Tuning a helical minibinder against a MerR-type domain

The starting design was a minibinder of 94 residues, modelled with its first and third helices lying against an HTH MerR-type domain-containing protein from Actinomycetes. All structures and binding effects described here were computed, and it would take experiments to confirm them.

The target sequence: MEGLTSIRAVADHFGLPISTLHYWERRGLITPRRHAGSRHYDTDQLYRIALVQMWRDTGTMSIDEIARVLDDDPGWRDIVAARADAITAHMAKLDAARNYLAYLLTCGHPGPLERCPSFRSEVDVPGRPAARPRRPVPVANRPAPAA

The starting binder: GEQEEFLREIRRDKREMKRDLRRLLRRLRRIIRRNPGSKRAKKARRIARRLRKALGRFMKRVDEVIKNGLNITVEDVMDEEMDVVHEAHDLLDQ

On helix 1, the binder's Asp13 and Glu16 formed salt bridges with target Arg8, its Arg12 paired with target Asp12, and its Asp20 lay beside target Pro17, Ile18 and Ser19. Along helix 3, the binder's Glu75, Asp76, Asp79, Asp83, Asp90 and Asp93 faced the target's Arg39, Arg34, Arg26, Arg27 and Arg56. Between those acids, binder Met78 and Met82 rested on target His22, and binder His86 and His89 on target Tyr23.

The first variant combined R12Y, D20S and D83E, and was predicted to diminish binding. Binder Arg12 and Asp83 had formed salt bridges with target Asp12 and Arg26, while binder Asp20 had touched target Pro17 and hydrogen-bonded to the backbone of Ile18 and Ser19. The variant could not be placed reliably on the target, so its new contacts were unknown, and no single mutation could be blamed.

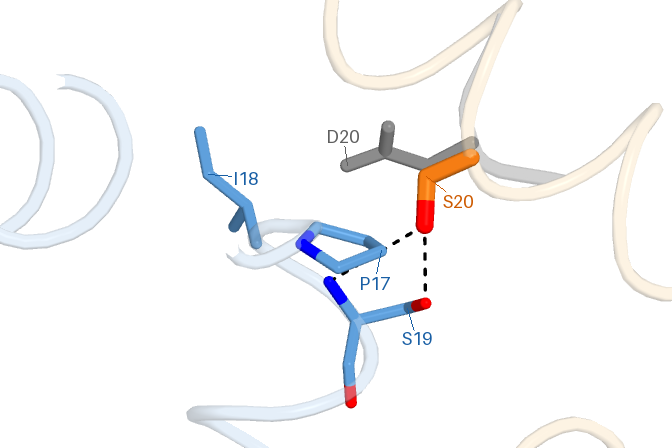
D20S is shown with the old side chain in gray, the new one in orange, and target Pro17, Ile18 and Ser19 in blue. Throughout, dashed lines are the polar contacts of just the one model drawn; the text goes by what most predictions agree on, which may be fewer bonds.

D20R, made alone on the starting design, was computed to be unfavorable. Target Ile18 and Ser19 sat at the beginning of a helix, where exposed backbone NH groups generally welcome a negative charge. Arginine brought a long, positive side chain to that spot, which may explain why no dependable binding geometry emerged.

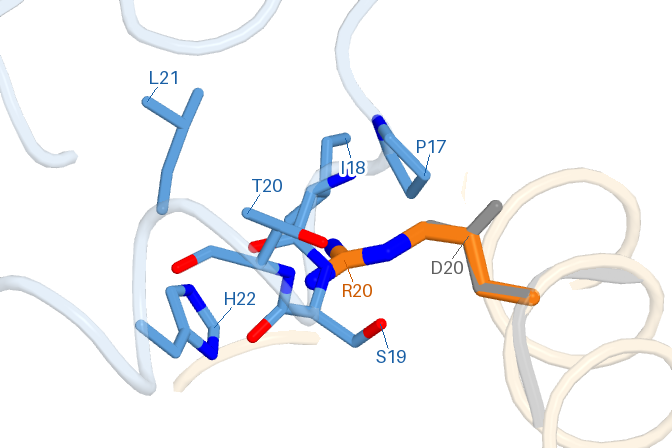
D20R is overlaid on the earlier design's pose, beside target residues Pro17 through His22.

With D20N, the modelled interface deteriorated. Asparagine has nearly the shape of aspartate and can still accept hydrogen bonds, yet the binder's placement became uncertain. This suggested that the contact with the target backbone depended on the negative charge as well as on shape.

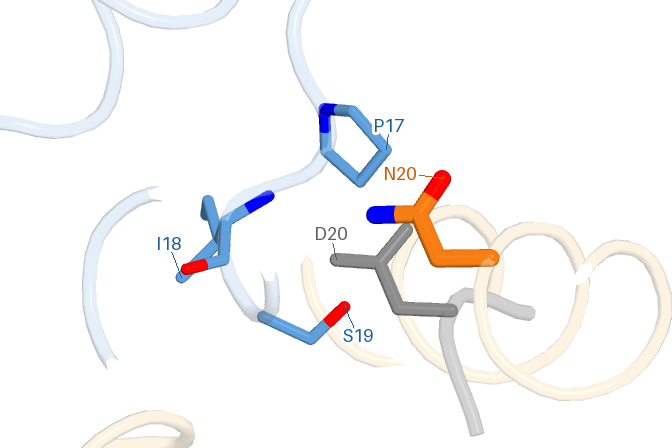
D20N appears next to target Pro17, Ile18 and Ser19.

On helix 3, the pair E75K and D83L was predicted to diminish binding. Binder Glu75 had engaged both the charged group and the backbone of target Arg39, and binder Asp83 had paired with target Arg26. Reversing one charge and removing the other plausibly spoiled the match to those arginines, although the complex was too uncertain to show it.

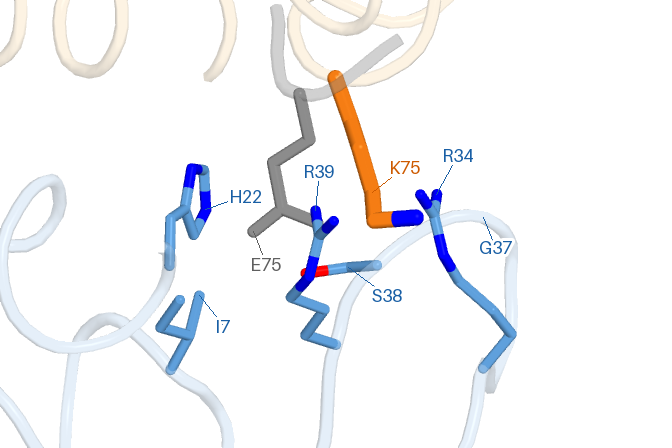
E75K is superimposed on the earlier pose, with target residues including His22, Arg34 and Arg39.

The next variant, R12I with D20K, was computed to be unfavorable. Isoleucine could not keep the salt bridge to target Asp12, and lysine put a positive charge where aspartate had accepted backbone hydrogen bonds. Either could have contributed, and there was no trustworthy arrangement to inspect.

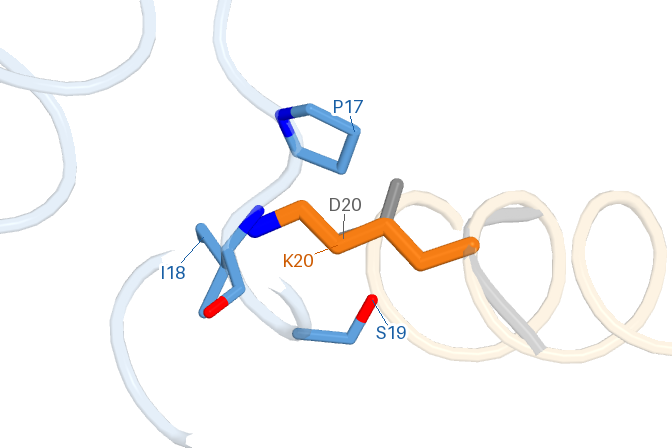
D20K is laid onto the earlier pose near target Pro17, Ile18 and Ser19.

D20T by itself was predicted to diminish binding. Threonine often caps the start of a helix through its hydroxyl, but here the binder found no well-defined position. A neutral, branched side chain was apparently a poor substitute for the carboxylate against target Ile18 and Ser19.

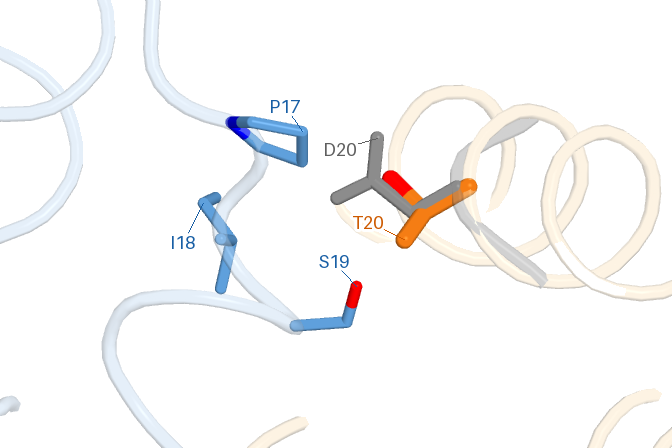
Target Pro17, Ile18 and Ser19 are drawn around D20T, overlaid on the earlier pose.

When D20N was joined by L24Q, the modelled interface deteriorated relative to the starting design. Binder Leu24, a helical turn beyond Asp20, had only grazed target Ser19. Glutamine offered a polar group there, but the docking remained unresolved, as it had with asparagine alone.

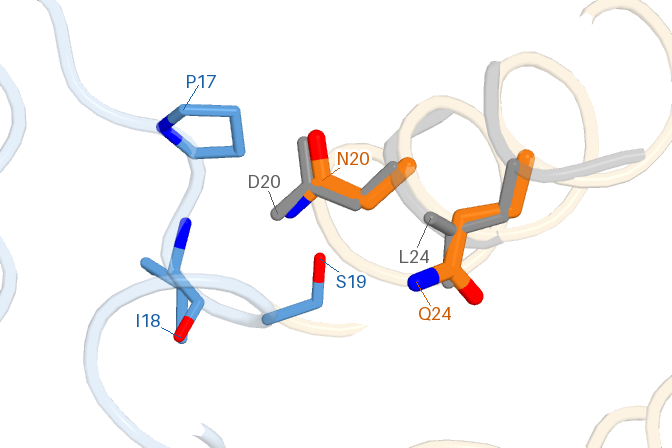
D20N and L24Q are shown on the earlier pose with target Pro17, Ile18 and Ser19.

Together, D13S, D20S and D93E were computed to be unfavorable. The serines removed the acids that had met target Arg8 and the backbone of Ile18 and Ser19. Binder Asp93 had paired with target Arg56 and touched Ile63, and glutamate preserved its charge. With no reliable complex, the loss of Asp20 was a reasonable but unproven suspect. The starting design remained the running best.

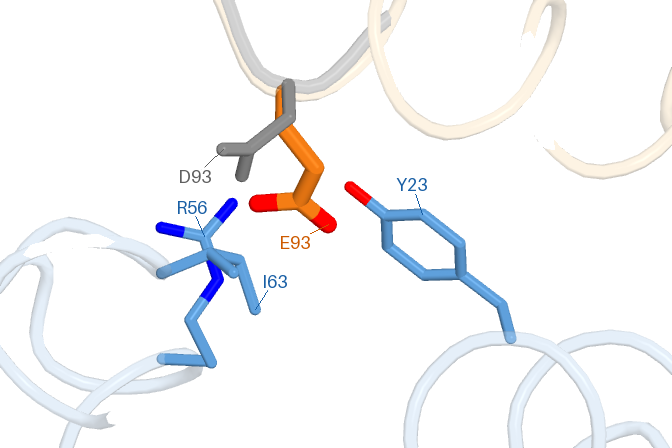
D93E is placed on the earlier pose among target Tyr23, Arg56 and Ile63.

H86Y, on helix 3, was predicted to boost binding. The histidine had lain against target Tyr23 and Arg27, and tyrosine kept those contacts while also reaching Arg26. Its larger ring probably covered more of this patch, since aromatic rings sit well against both tyrosine and arginine. Elsewhere, target Ser19 gained packing from binder Asp20 and a hydrogen bond from binder His89. This variant became the running best.

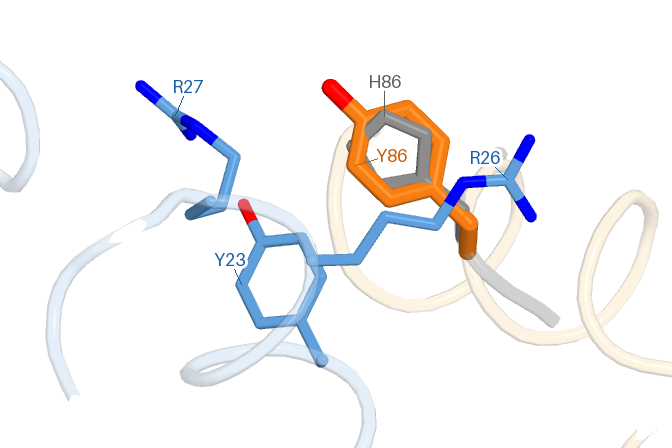
H86Y is shown with target Tyr23, Arg26 and Arg27.

With M78L and D90E added to that design, the modelled interface improved. Binder Leu78 rested on target His22, as methionine had. In the running best, binder Asp90 had only a salt bridge to target Arg27; glutamate retained it while packing against and hydrogen-bonding to target Tyr23, perhaps thanks to its extra reach. Binder Asp79 also gained a hydrogen bond to target His22, while binder Asp93 lost touch with target Ile63. Neither mutation was tested alone, and both were carried forward.

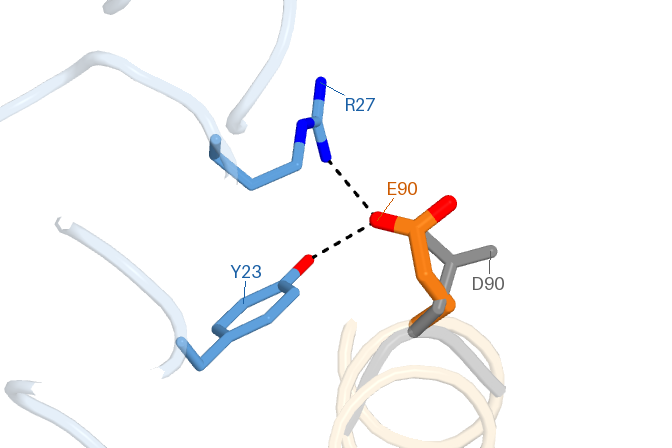
D90E appears beside target Tyr23 and Arg27.

The combination of F6R, F58L and D76E was computed to be favorable. Binder positions 6 and 58, on helices 1 and 2, had no persistent contact with the target before or after. At position 76, a salt bridge to target Arg34 gave way to packing against target Gly37 and Ser38.

The surroundings shifted too. Binder Glu75 gained a backbone hydrogen bond with target His22 and let go of Ser38, binder Leu78 reached target Ile18 and Ser19, and binder Met17 left Ile18. The binder may have settled a little differently, but the credit could not be assigned to one mutation. All three entered the running best.

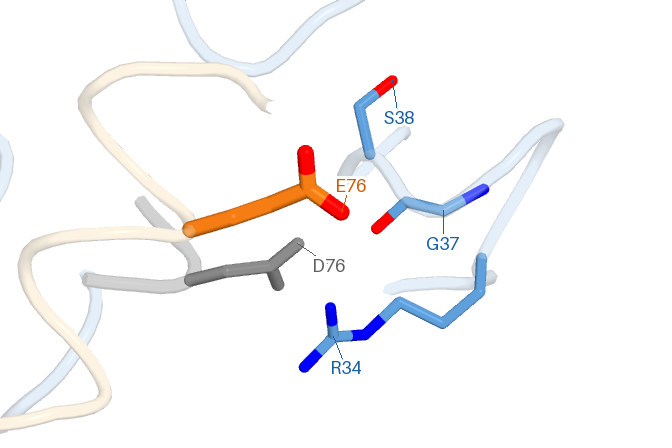
D76E is drawn with target Arg34, Gly37 and Ser38.

A variant carrying D79T, M82L and D83Q was predicted to diminish binding greatly. Binder Asp79 had bridged target Arg34 and Arg39, whereas threonine made no lasting contact. Binder Gln83 merely brushed target Arg26, where aspartate had formed a salt bridge. Binder Leu82 stayed on target His22 but lacked the backbone hydrogen bond with Arg26. Binder Glu75 also lost hydrogen bonds with target His22 and Arg39, and binder Leu78 came off target Ile18. Removing acids opposite an arginine-rich surface seemed the likeliest cause, though the leucine may have contributed.

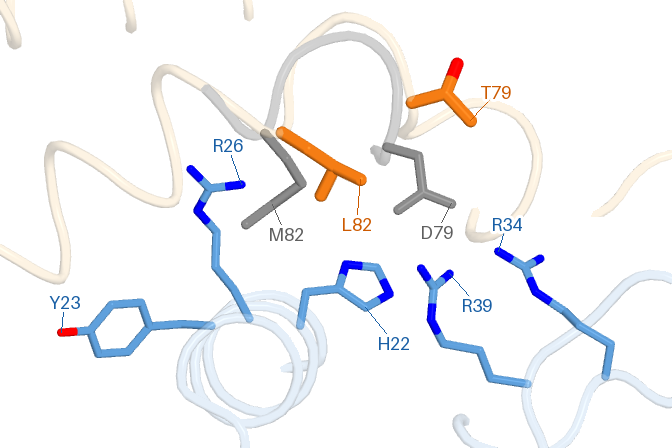
M82L and D79T are shown among target His22, Tyr23, Arg26, Arg34 and Arg39.

With D20Y and D83W, the modelled interface deteriorated sharply. In the running best, binder Asp20 hydrogen-bonded to both the backbone and the side chain of target Ser19, and binder Asp83 paired with target Arg26. Bulky, neutral rings presumably suited these polar sites poorly, but the variant gave no credible docking from which to judge each one.

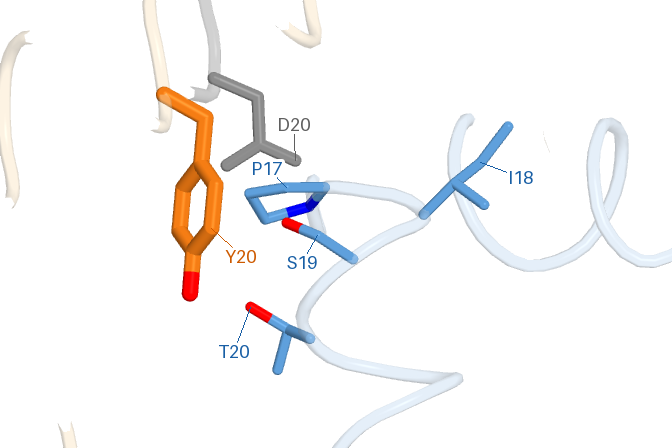
D20Y appears with target Pro17, Ile18, Ser19 and Thr20.

M82F with D93E left predicted binding essentially unchanged. Binder Phe82 spread across target His22, Tyr23 and Arg26, but the backbone hydrogen bond with Arg26 disappeared. Binder Glu93 kept the salt bridge to target Arg56 and touched Ile63, giving up the hydrogen bond and packing that aspartate had by then made with target Tyr23. Gains and losses may have cancelled, and neither mutation was kept.

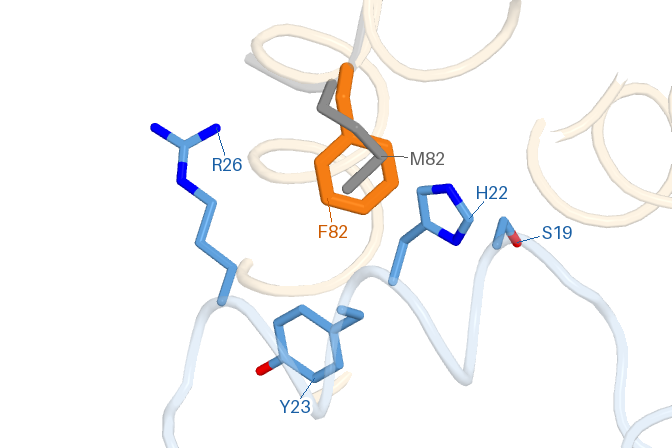
M82F is drawn beside target Ser19, His22, Tyr23 and Arg26.

The pairing of E9S and D20K was computed to be strongly unfavorable. Binder Glu9 had lain against target Arg8 in a salt bridge that serine could not form, and lysine could not accept hydrogen bonds from target Ser19 as aspartate could. Both mutations made helix 1 less negative, a plausible cause, although the new contacts could not be established.

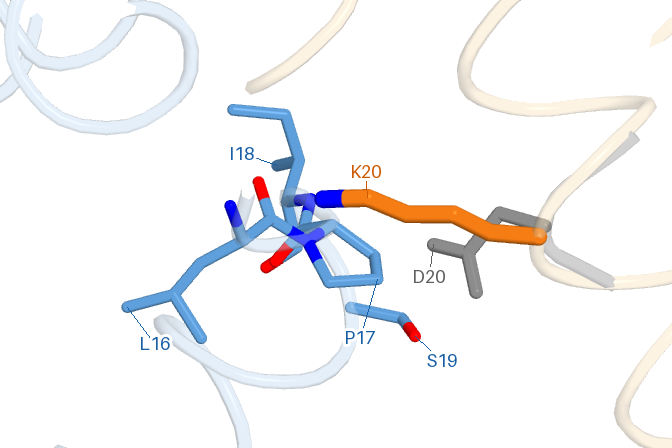
D20K is overlaid on the earlier pose with target Leu16, Pro17, Ile18 and Ser19.

The best design overall therefore carried F6R, F58L, D76E, M78L, H86Y and D90E. Its interface was modelled with confidence, and the mutations together were predicted to boost binding greatly over the start.

Its sequence: GEQEERLREIRRDKREMKRDLRRLLRRLRRIIRRNPGSKRAKKARRIARRLRKALGRLMKRVDEVIKNGLNITVEEVLDEEMDVVYEAHELLDQ

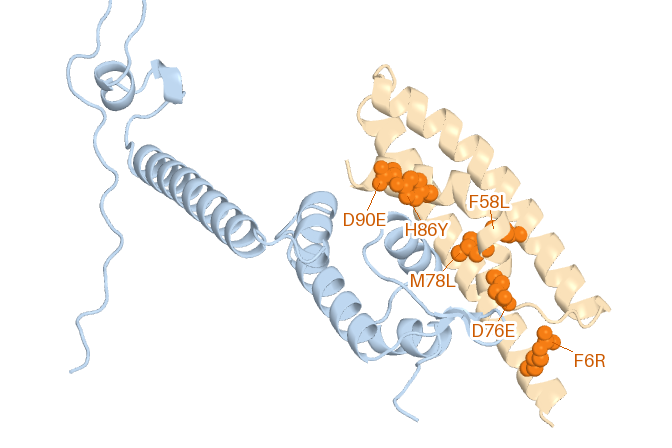
The final complex is shown with the target in pale blue, the binder in pale orange, and side chains that differ from the start as orange spheres.

What the predictions favored on helix 1 was aspartate at binder position 20, a short acid against the start of the target helix around Ser19. Arginine, asparagine and threonine were each unfavorable alone, as was every combination that replaced it. Binder Glu9 and Asp13 supplied further acids for target Arg8.

On helix 3, the predictions favored acids at binder positions 75, 79, 83, 90 and 93, facing the target's arginines, although that evidence came from combined mutations. Between them, hydrophobic side chains at 78 and 82 covered target His22, and binder His89 met target Ser19, Thr20 and Tyr23. Tyrosine at 86 was the one gain traced to a single mutation, while glutamate at 76 and 90 belonged to favorable combinations. The changes to avoid, by these predictions, were replacing Asp20 and putting neutral or positive side chains where the binder's acids met the target's arginines.